The target is a DUF4325 domain-containing protein from Takahashivirus.

Target sequence: MIDYLNTSTNSLVVGRKYGKITRKLMDLNRLDKTTDTIDIIFPDTIFMVSPSFFLGMFEDIFILLEKEKFLKKYNIVCTLFIKESLYSAINRAIK

Starting minibinder sequence: DNFMLEGLSPEQRKLYEKLERLKRVLDSLQARIRRDGSEAAARAYARAARIAKRLLEELEREIEEDERN

Here is the predicted structure of the unmutated complex.
Amino acid sequence: MIDYLNTSTNSLVVGRKYGKITRKLMDLNRLDKTTDTIDIIFPDTIFMVSPSFFLGMFEDIFILLEKEKFLKKYNIVCTLFIKESLYSAINRAIK
Amino acid sequence: DNFMLEGLSPEQRKLYEKLERLKRVLDSLQARIRRDGSEAAARAYARAARIAKRLLEELEREIEEDERN
Repeated sequence: MIDYLNTSTNSLVVGRKYGKITRKLMDLNRLDKTTDTIDIIFPDTIFMVSPSFFLGMFEDIFILLEKEKFLKKYNIVCTLFIKESLYSAINRAIK
Repeated sequence: DNFMLEGLSPEQRKLYEKLERLKRVLDSLQARIRRDGSEAAARAYARAARIAKRLLEELEREIEEDERN
């Protein structure tokens, strides 16, 4: 298990580059191909996450699955502040 | 503290620090709302939350522009 999001000292998580790094650290290329539902938990210490971070993490899978299927595969546990950014990133990717 | 902060320009760091201060304000207002249901604190919370969203959008735009260079 990668604790990167769970042990981050930043209260703000921003940037597409940081999202791509996080994708690699969490091995999301492999997890995308599994049939499992994957829980991604944002600890309460994270205040806000930018849409570009989510695009770095998930852009290709947003496009492949679209919103409904993505959310069934990846259970994103977070506050409304962060959820709004997630939805913005999904909409930006699939228009 | 981490490599993300080291990569921010002085302007981006100012926005980041402003958001950190605003987080503390939001936490304080939320505690007050929870404690006694203050409508004034709820209105202040809504205003501060809108400011935080605008600042995040500005910070994101600034970071995205740097990443293209």

Every structure and outcome here is a computational prediction, and none was measured at the bench.

## Step 1: E39P

The first replacement, E39P, was in the binder's third helix, where the glutamate had no steady contact with the target. Predicted affinity was essentially unchanged. Proline made no contact either, and although binder E67 lost a hydrogen bond to the target's K17 backbone, the starting design remained the best so far.

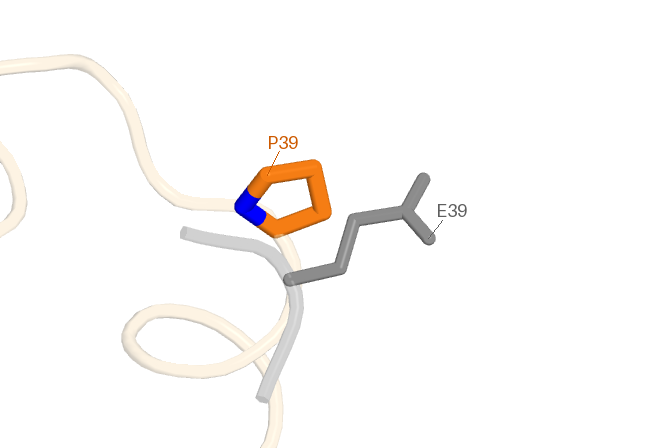
E39P, with no target residue near enough to draw; close-ups show old side chains in gray, new ones in orange and target residues in blue. Only one of the repeated predictions is pictured each time, with dashes for its possible hydrogen bonds; the text counts only contacts that most of the models share.

## Step 2: E20S and E60Q

Binder E20 hydrogen-bonded to the target's S11. E60 lay against target S50, P51 and S52, hydrogen-bonding to both serines and forming a salt bridge with R92. With E20S and E60Q, predicted affinity decreased sharply, and the binder could not be placed reliably. Neutral glutamine cannot form that salt bridge, a plausible cause, though E20S may have contributed.

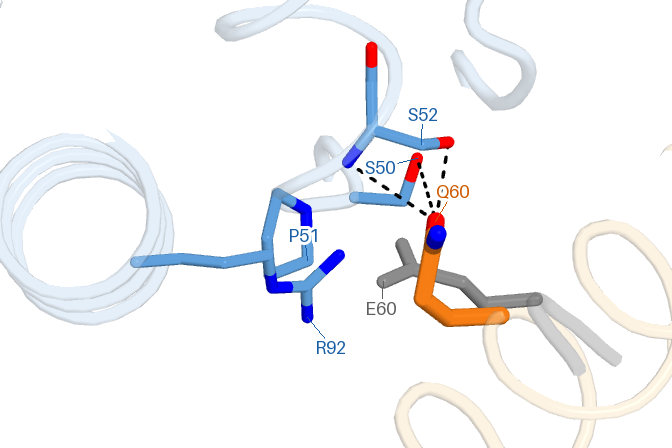
E60Q beside target S50, P51, S52 and R92.

## Step 3: E60Y

E60Y changed only the glutamate that linked the target's serines and R92. Predicted affinity decreased. The pose shifted, with tyrosine lying along target M48 to P51 and hydrogen-bonding to the V49 backbone. This packing apparently did not repay the lost bonds to S50, S52 and R92, and E60 stayed.

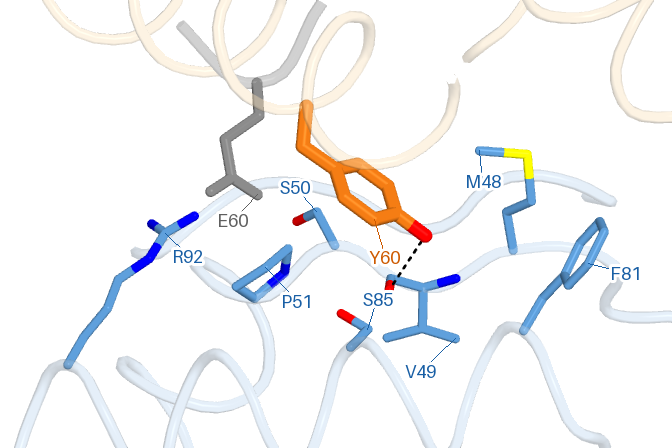
E60Y with target M48, V49, S50, P51, F81, S85 and R92.

## Step 4: L19T, E20A and L56F

In the binder's second helix, L19 touched the target's L12 and E20 bonded to S11; in the third, L56 rested on target M48 and S50. The combination of L19T, E20A and L56F increased predicted affinity and became the best design so far.

T19 and A20 both met target L12, while F56 reached L12, V14 and V49 as well as the leucine's partners. Binder Y16 also gained hydrogen bonds to the target's S11 and L12 backbone. The ring probably filled this largely hydrophobic patch better, but the credit cannot be divided among the replacements.

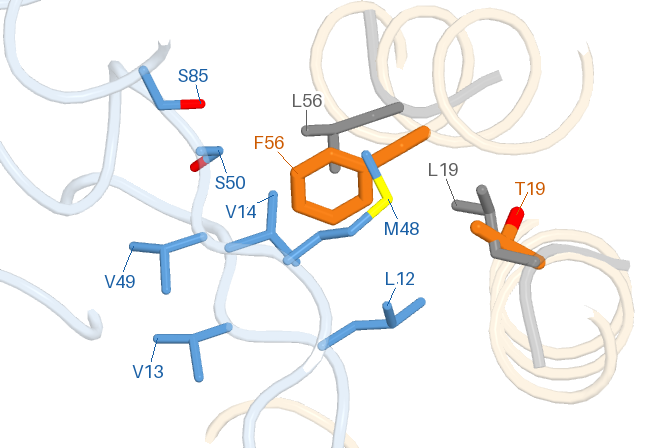
L56F and L19T with target L12, V13, V14, M48, V49, S50 and S85.

## Step 5: K23E, E60S and E64S

Binder K23 leaned on the target's F47, E60 still paired with R92, and E64 hydrogen-bonded to S52. A large decrease in predicted affinity followed K23E, E60S and E64S, and none was kept. E23 held on to F47 and bonded to target S11, but both new serines only grazed the surface. They were probably too short for the glutamates' polar contacts, though no single replacement can be blamed.

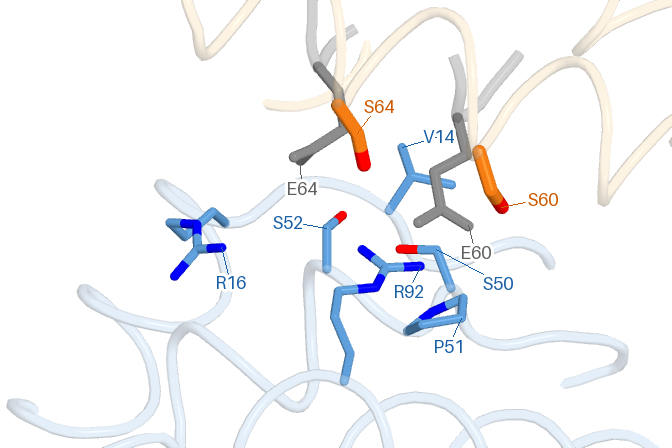
E60S and E64S with target V14, R16, S50, P51, S52 and R92.

## Step 6: F56H and E60L

F56H and E60L altered the binder's ring on the hydrophobic patch and its acid beside target R92. Predicted affinity decreased steeply, leaving no trustworthy pose. Histidine is more polar than phenylalanine, and leucine's side chain offers neither charge nor hydrogen bonds, so either could have been responsible.

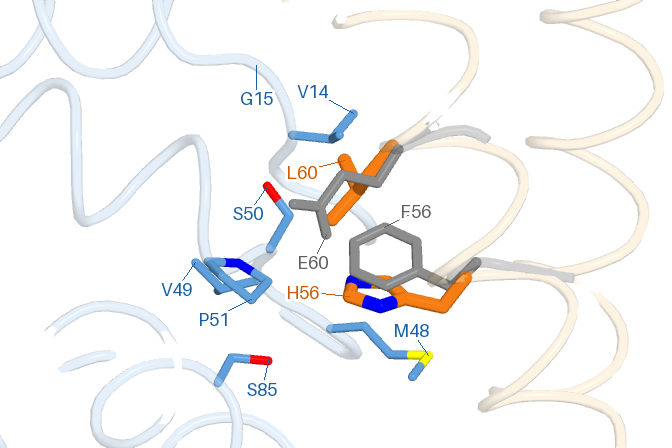
E60L and F56H, overlaid on the earlier design's pose, with target V14, G15, M48, V49, S50, P51 and S85.

## Step 7: E57A

Binder E57, in the third helix, had no lasting target contact. With E57A, predicted affinity increased, giving a new best design so far. Alanine made no contact either, but binder E64 gained a salt bridge and a backbone hydrogen bond with the target's R16. Alanine may have steadied the helix or eased repulsion among its glutamates; the contacts do not establish a cause.

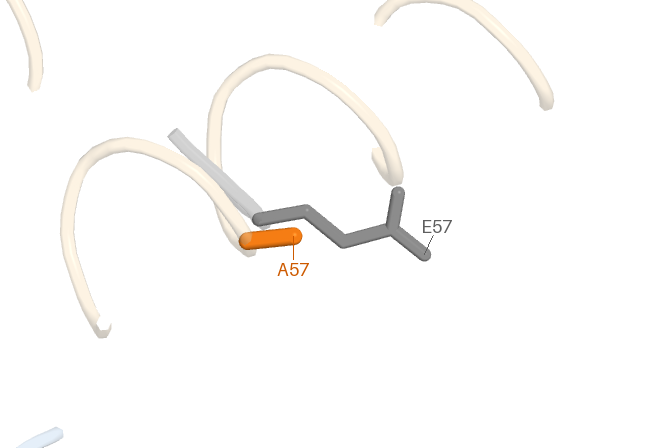
E57A, with no target residue close enough to draw.

## Step 8: F56I

F56I put a branched aliphatic side chain where the binder's ring spanned target L12, V14 and M48 to S50. The decrease in predicted affinity was large. Isoleucine retained only L12 and M48, and the salt bridge from binder K53 to target E84 disappeared. Hydrophobicity alone seemed insufficient without the ring's shape and reach, and F56 stayed.

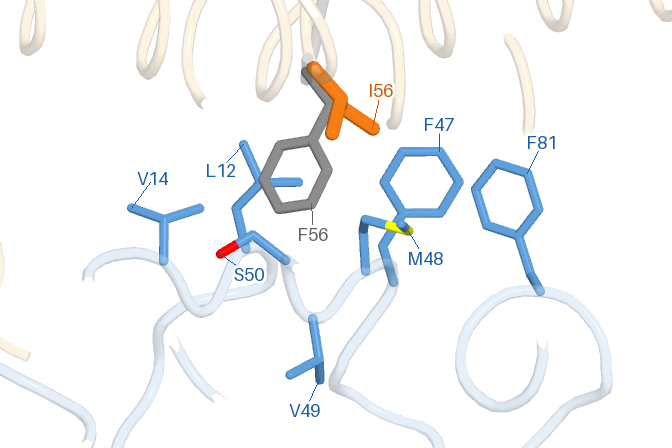
F56I with target L12, V14, F47, M48, V49, S50 and F81.

## Step 9: P10G

P10G changed a proline in the binder's second helix that made no steady contact with the target. Predicted affinity held about level. Glycine also stayed clear of the target, which probably explains the indifference, and the proline was retained.

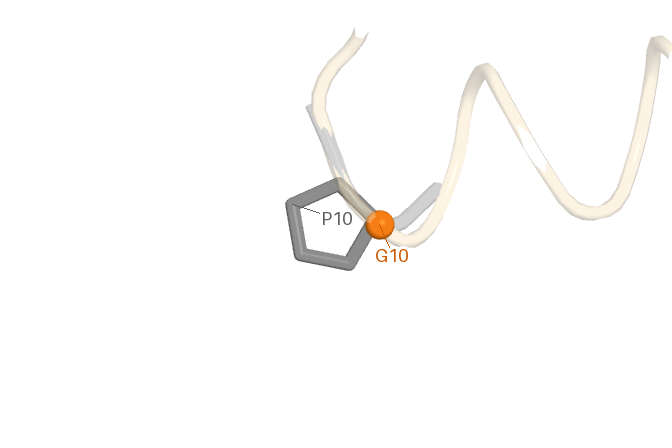
P10G, with no target residue within drawing range.

## Step 10: K23Y and L26K

Binder K23 touched the target's F47, and L26 touched both F47 and F81. K23Y with L26K decreased predicted affinity, and the pair was dropped. Tyrosine added target L12 and M48, but K26 only brushed F81, and binder A49 and K53 lost that ring, with K53 also losing E84. Placing a charge against these aromatics may have outweighed the tyrosine's extra packing.

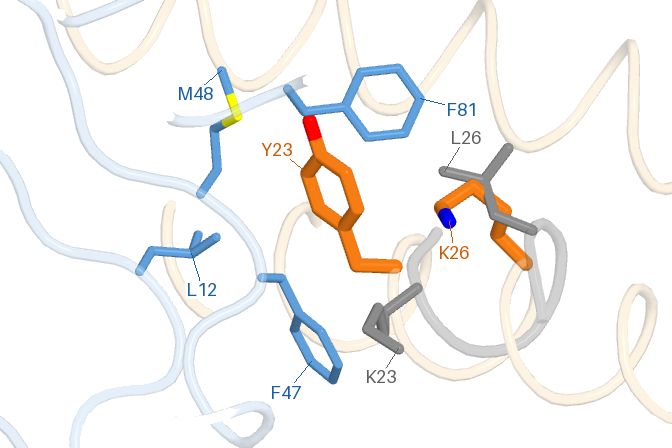
K23Y and L26K with target L12, F47, M48 and F81.

## Step 11: N2R, L5V and K53E

Binder N2 hydrogen-bonded to the target's N10, which L5 just skimmed, while K53 lay on target M48 and F81 and paired with E84. Predicted affinity decreased with N2R, L5V and K53E, so none went forward. R2 lost the hydrogen bond, V5 remained marginal, and E53 kept F81 but brought a negative charge next to E84. Repulsion is a likely contributor, although it was not tested alone.

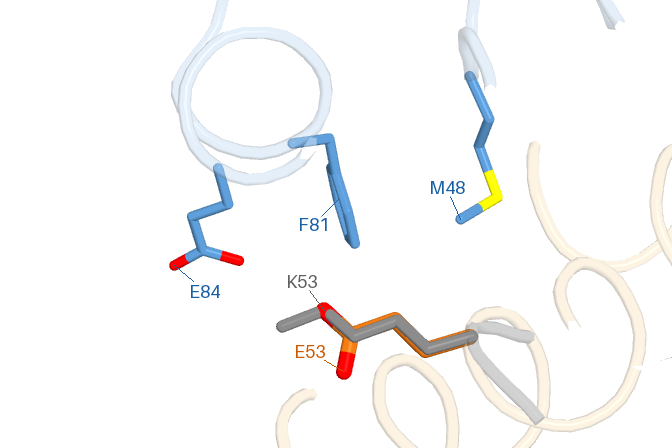
K53E with target M48, F81 and E84.

## Step 12: F56W

F56W enlarged the binder's ring between the target's L12–V14 and M48–S50 stretches. Predicted affinity decreased heavily. Tryptophan kept every partner and added V13, yet binder A20, A49 and K53 lost their respective contacts with target L12, F81 and E84. The bulkier ring may have propped the surrounding interface open, so phenylalanine remained.

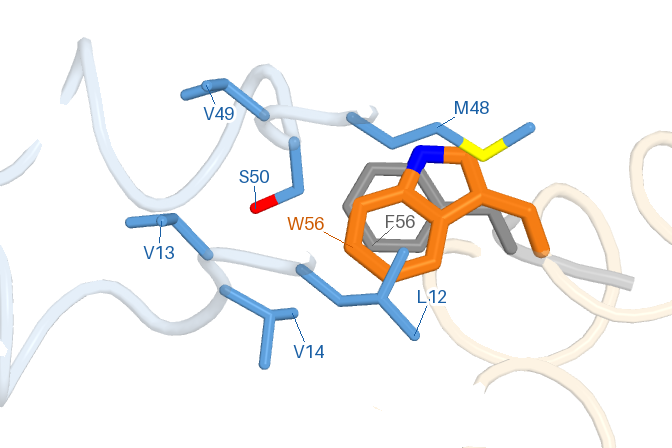
F56W with target L12, V13, V14, M48, V49 and S50.

## Step 13: I63R

Binder I63 sat against the target's V14, and I63R introduced a long, charged side chain there. The result was a decrease in predicted affinity. Arginine still reached V14, but binder E60 no longer did, and E64 lost its bonds to target R16. A compact hydrophobe probably suited the valine better, and I63 was kept.

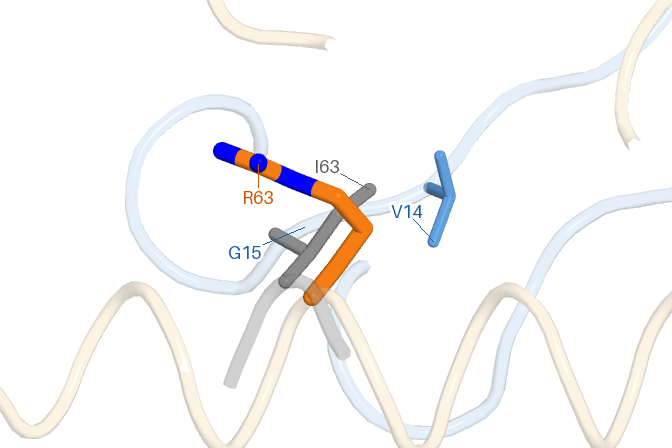
I63R beside target V14 and G15.

## Step 14: E64D

E64D shortened the binder acid that bonded to the target's R16 and touched S52. Predicted affinity hardly moved. Aspartate lost R16 and made only glancing contact with S52, suggesting that this salt bridge was dispensable and was not the main source of the gain from E57A. The design kept E64.

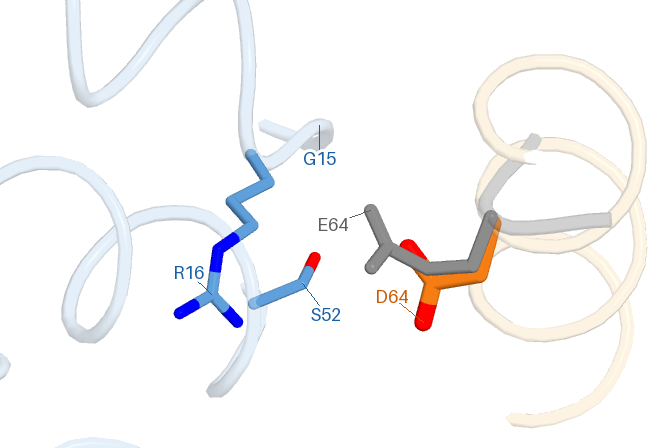
E64D with target G15, R16 and S52.

## Step 15: L59M

Binder L59, in the third helix, scarcely reached the target's V14. On making L59M, predicted affinity decreased markedly, and the replacement was discarded. Methionine packed against V14, but binder E60 lost that contact, and Y16 and E64 lost hydrogen bonds to the target's backbone at L12 and R16. The longer side chain may have crowded its neighbors, though these modest shifts do not fully explain so large a loss.

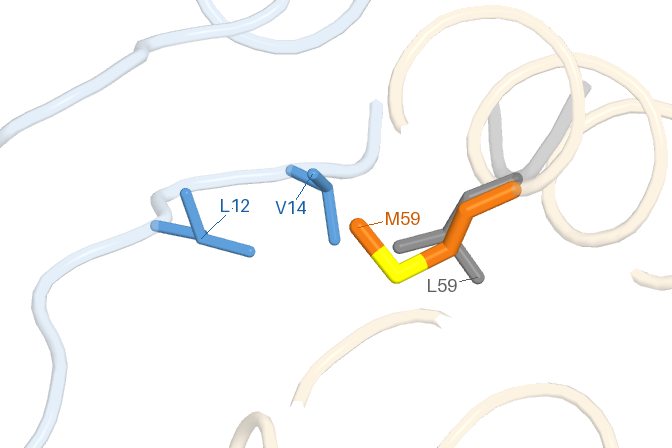
L59M with target L12 and V14.

## Step 16: G7A and L8M

G7A and L8M changed the end of the binder's first helix and the following loop, where neither residue had steady target contact. Predicted affinity increased, and both were kept. A7 touched nothing on the target and M8 only grazed V14, so contacts explain little. Alanine may have stabilized the helix, but its effect was not separated from methionine's.

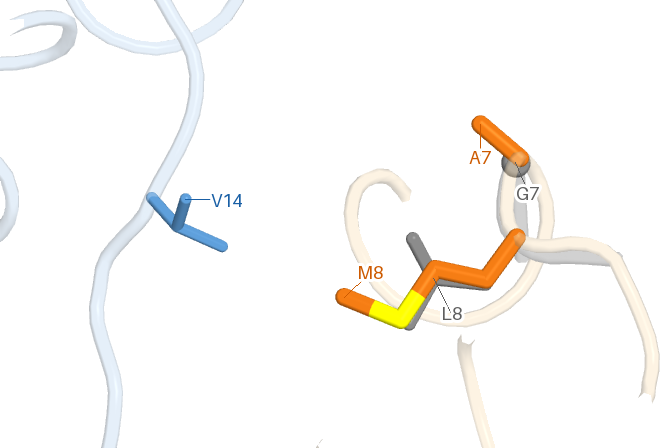
L8M and G7A beside target V14.

## The final design and what the target favors

The best design overall carried G7A, L8M, L19T, E20A, L56F and E57A. It had a confidently modelled interface and a large increase in predicted affinity over the start.

Final sequence: DNFMLEAMSPEQRKLYEKTARLKRVLDSLQARIRRDGSEAAARAYARAARIAKRLFAELEREIEEDERN

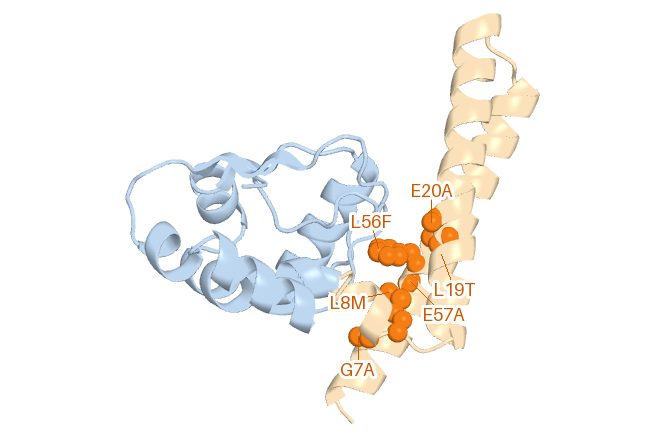
The final complex, with the target pale blue, the binder pale orange and side chains that differ from the start as orange spheres.

The predictions favor phenylalanine at binder position 56, fitted against target L12, V14 and M48 to S50; both isoleucine and tryptophan fared much worse. They also favor glutamate at 60, bonding to target S52 and R92. Every variant lacking it had lower predicted affinity, although only tyrosine was tried alone.

Around these, the models prefer leucine at binder position 59 and isoleucine at 63, near target V14. With less certainty, since these changes came in groups, they support small residues at 19 and 20 against target L12, leucine at 26 against F47 and F81, and lysine at 53 opposite E84. Alanine at 57 helped without touching the target, while positions 10, 39 and 64 tolerated the replacements tried.

The predictions argue against placing charges on the hydrophobic patches, setting an acid beside target E84, and adding bulk that wins a local contact at the expense of the surrounding fit.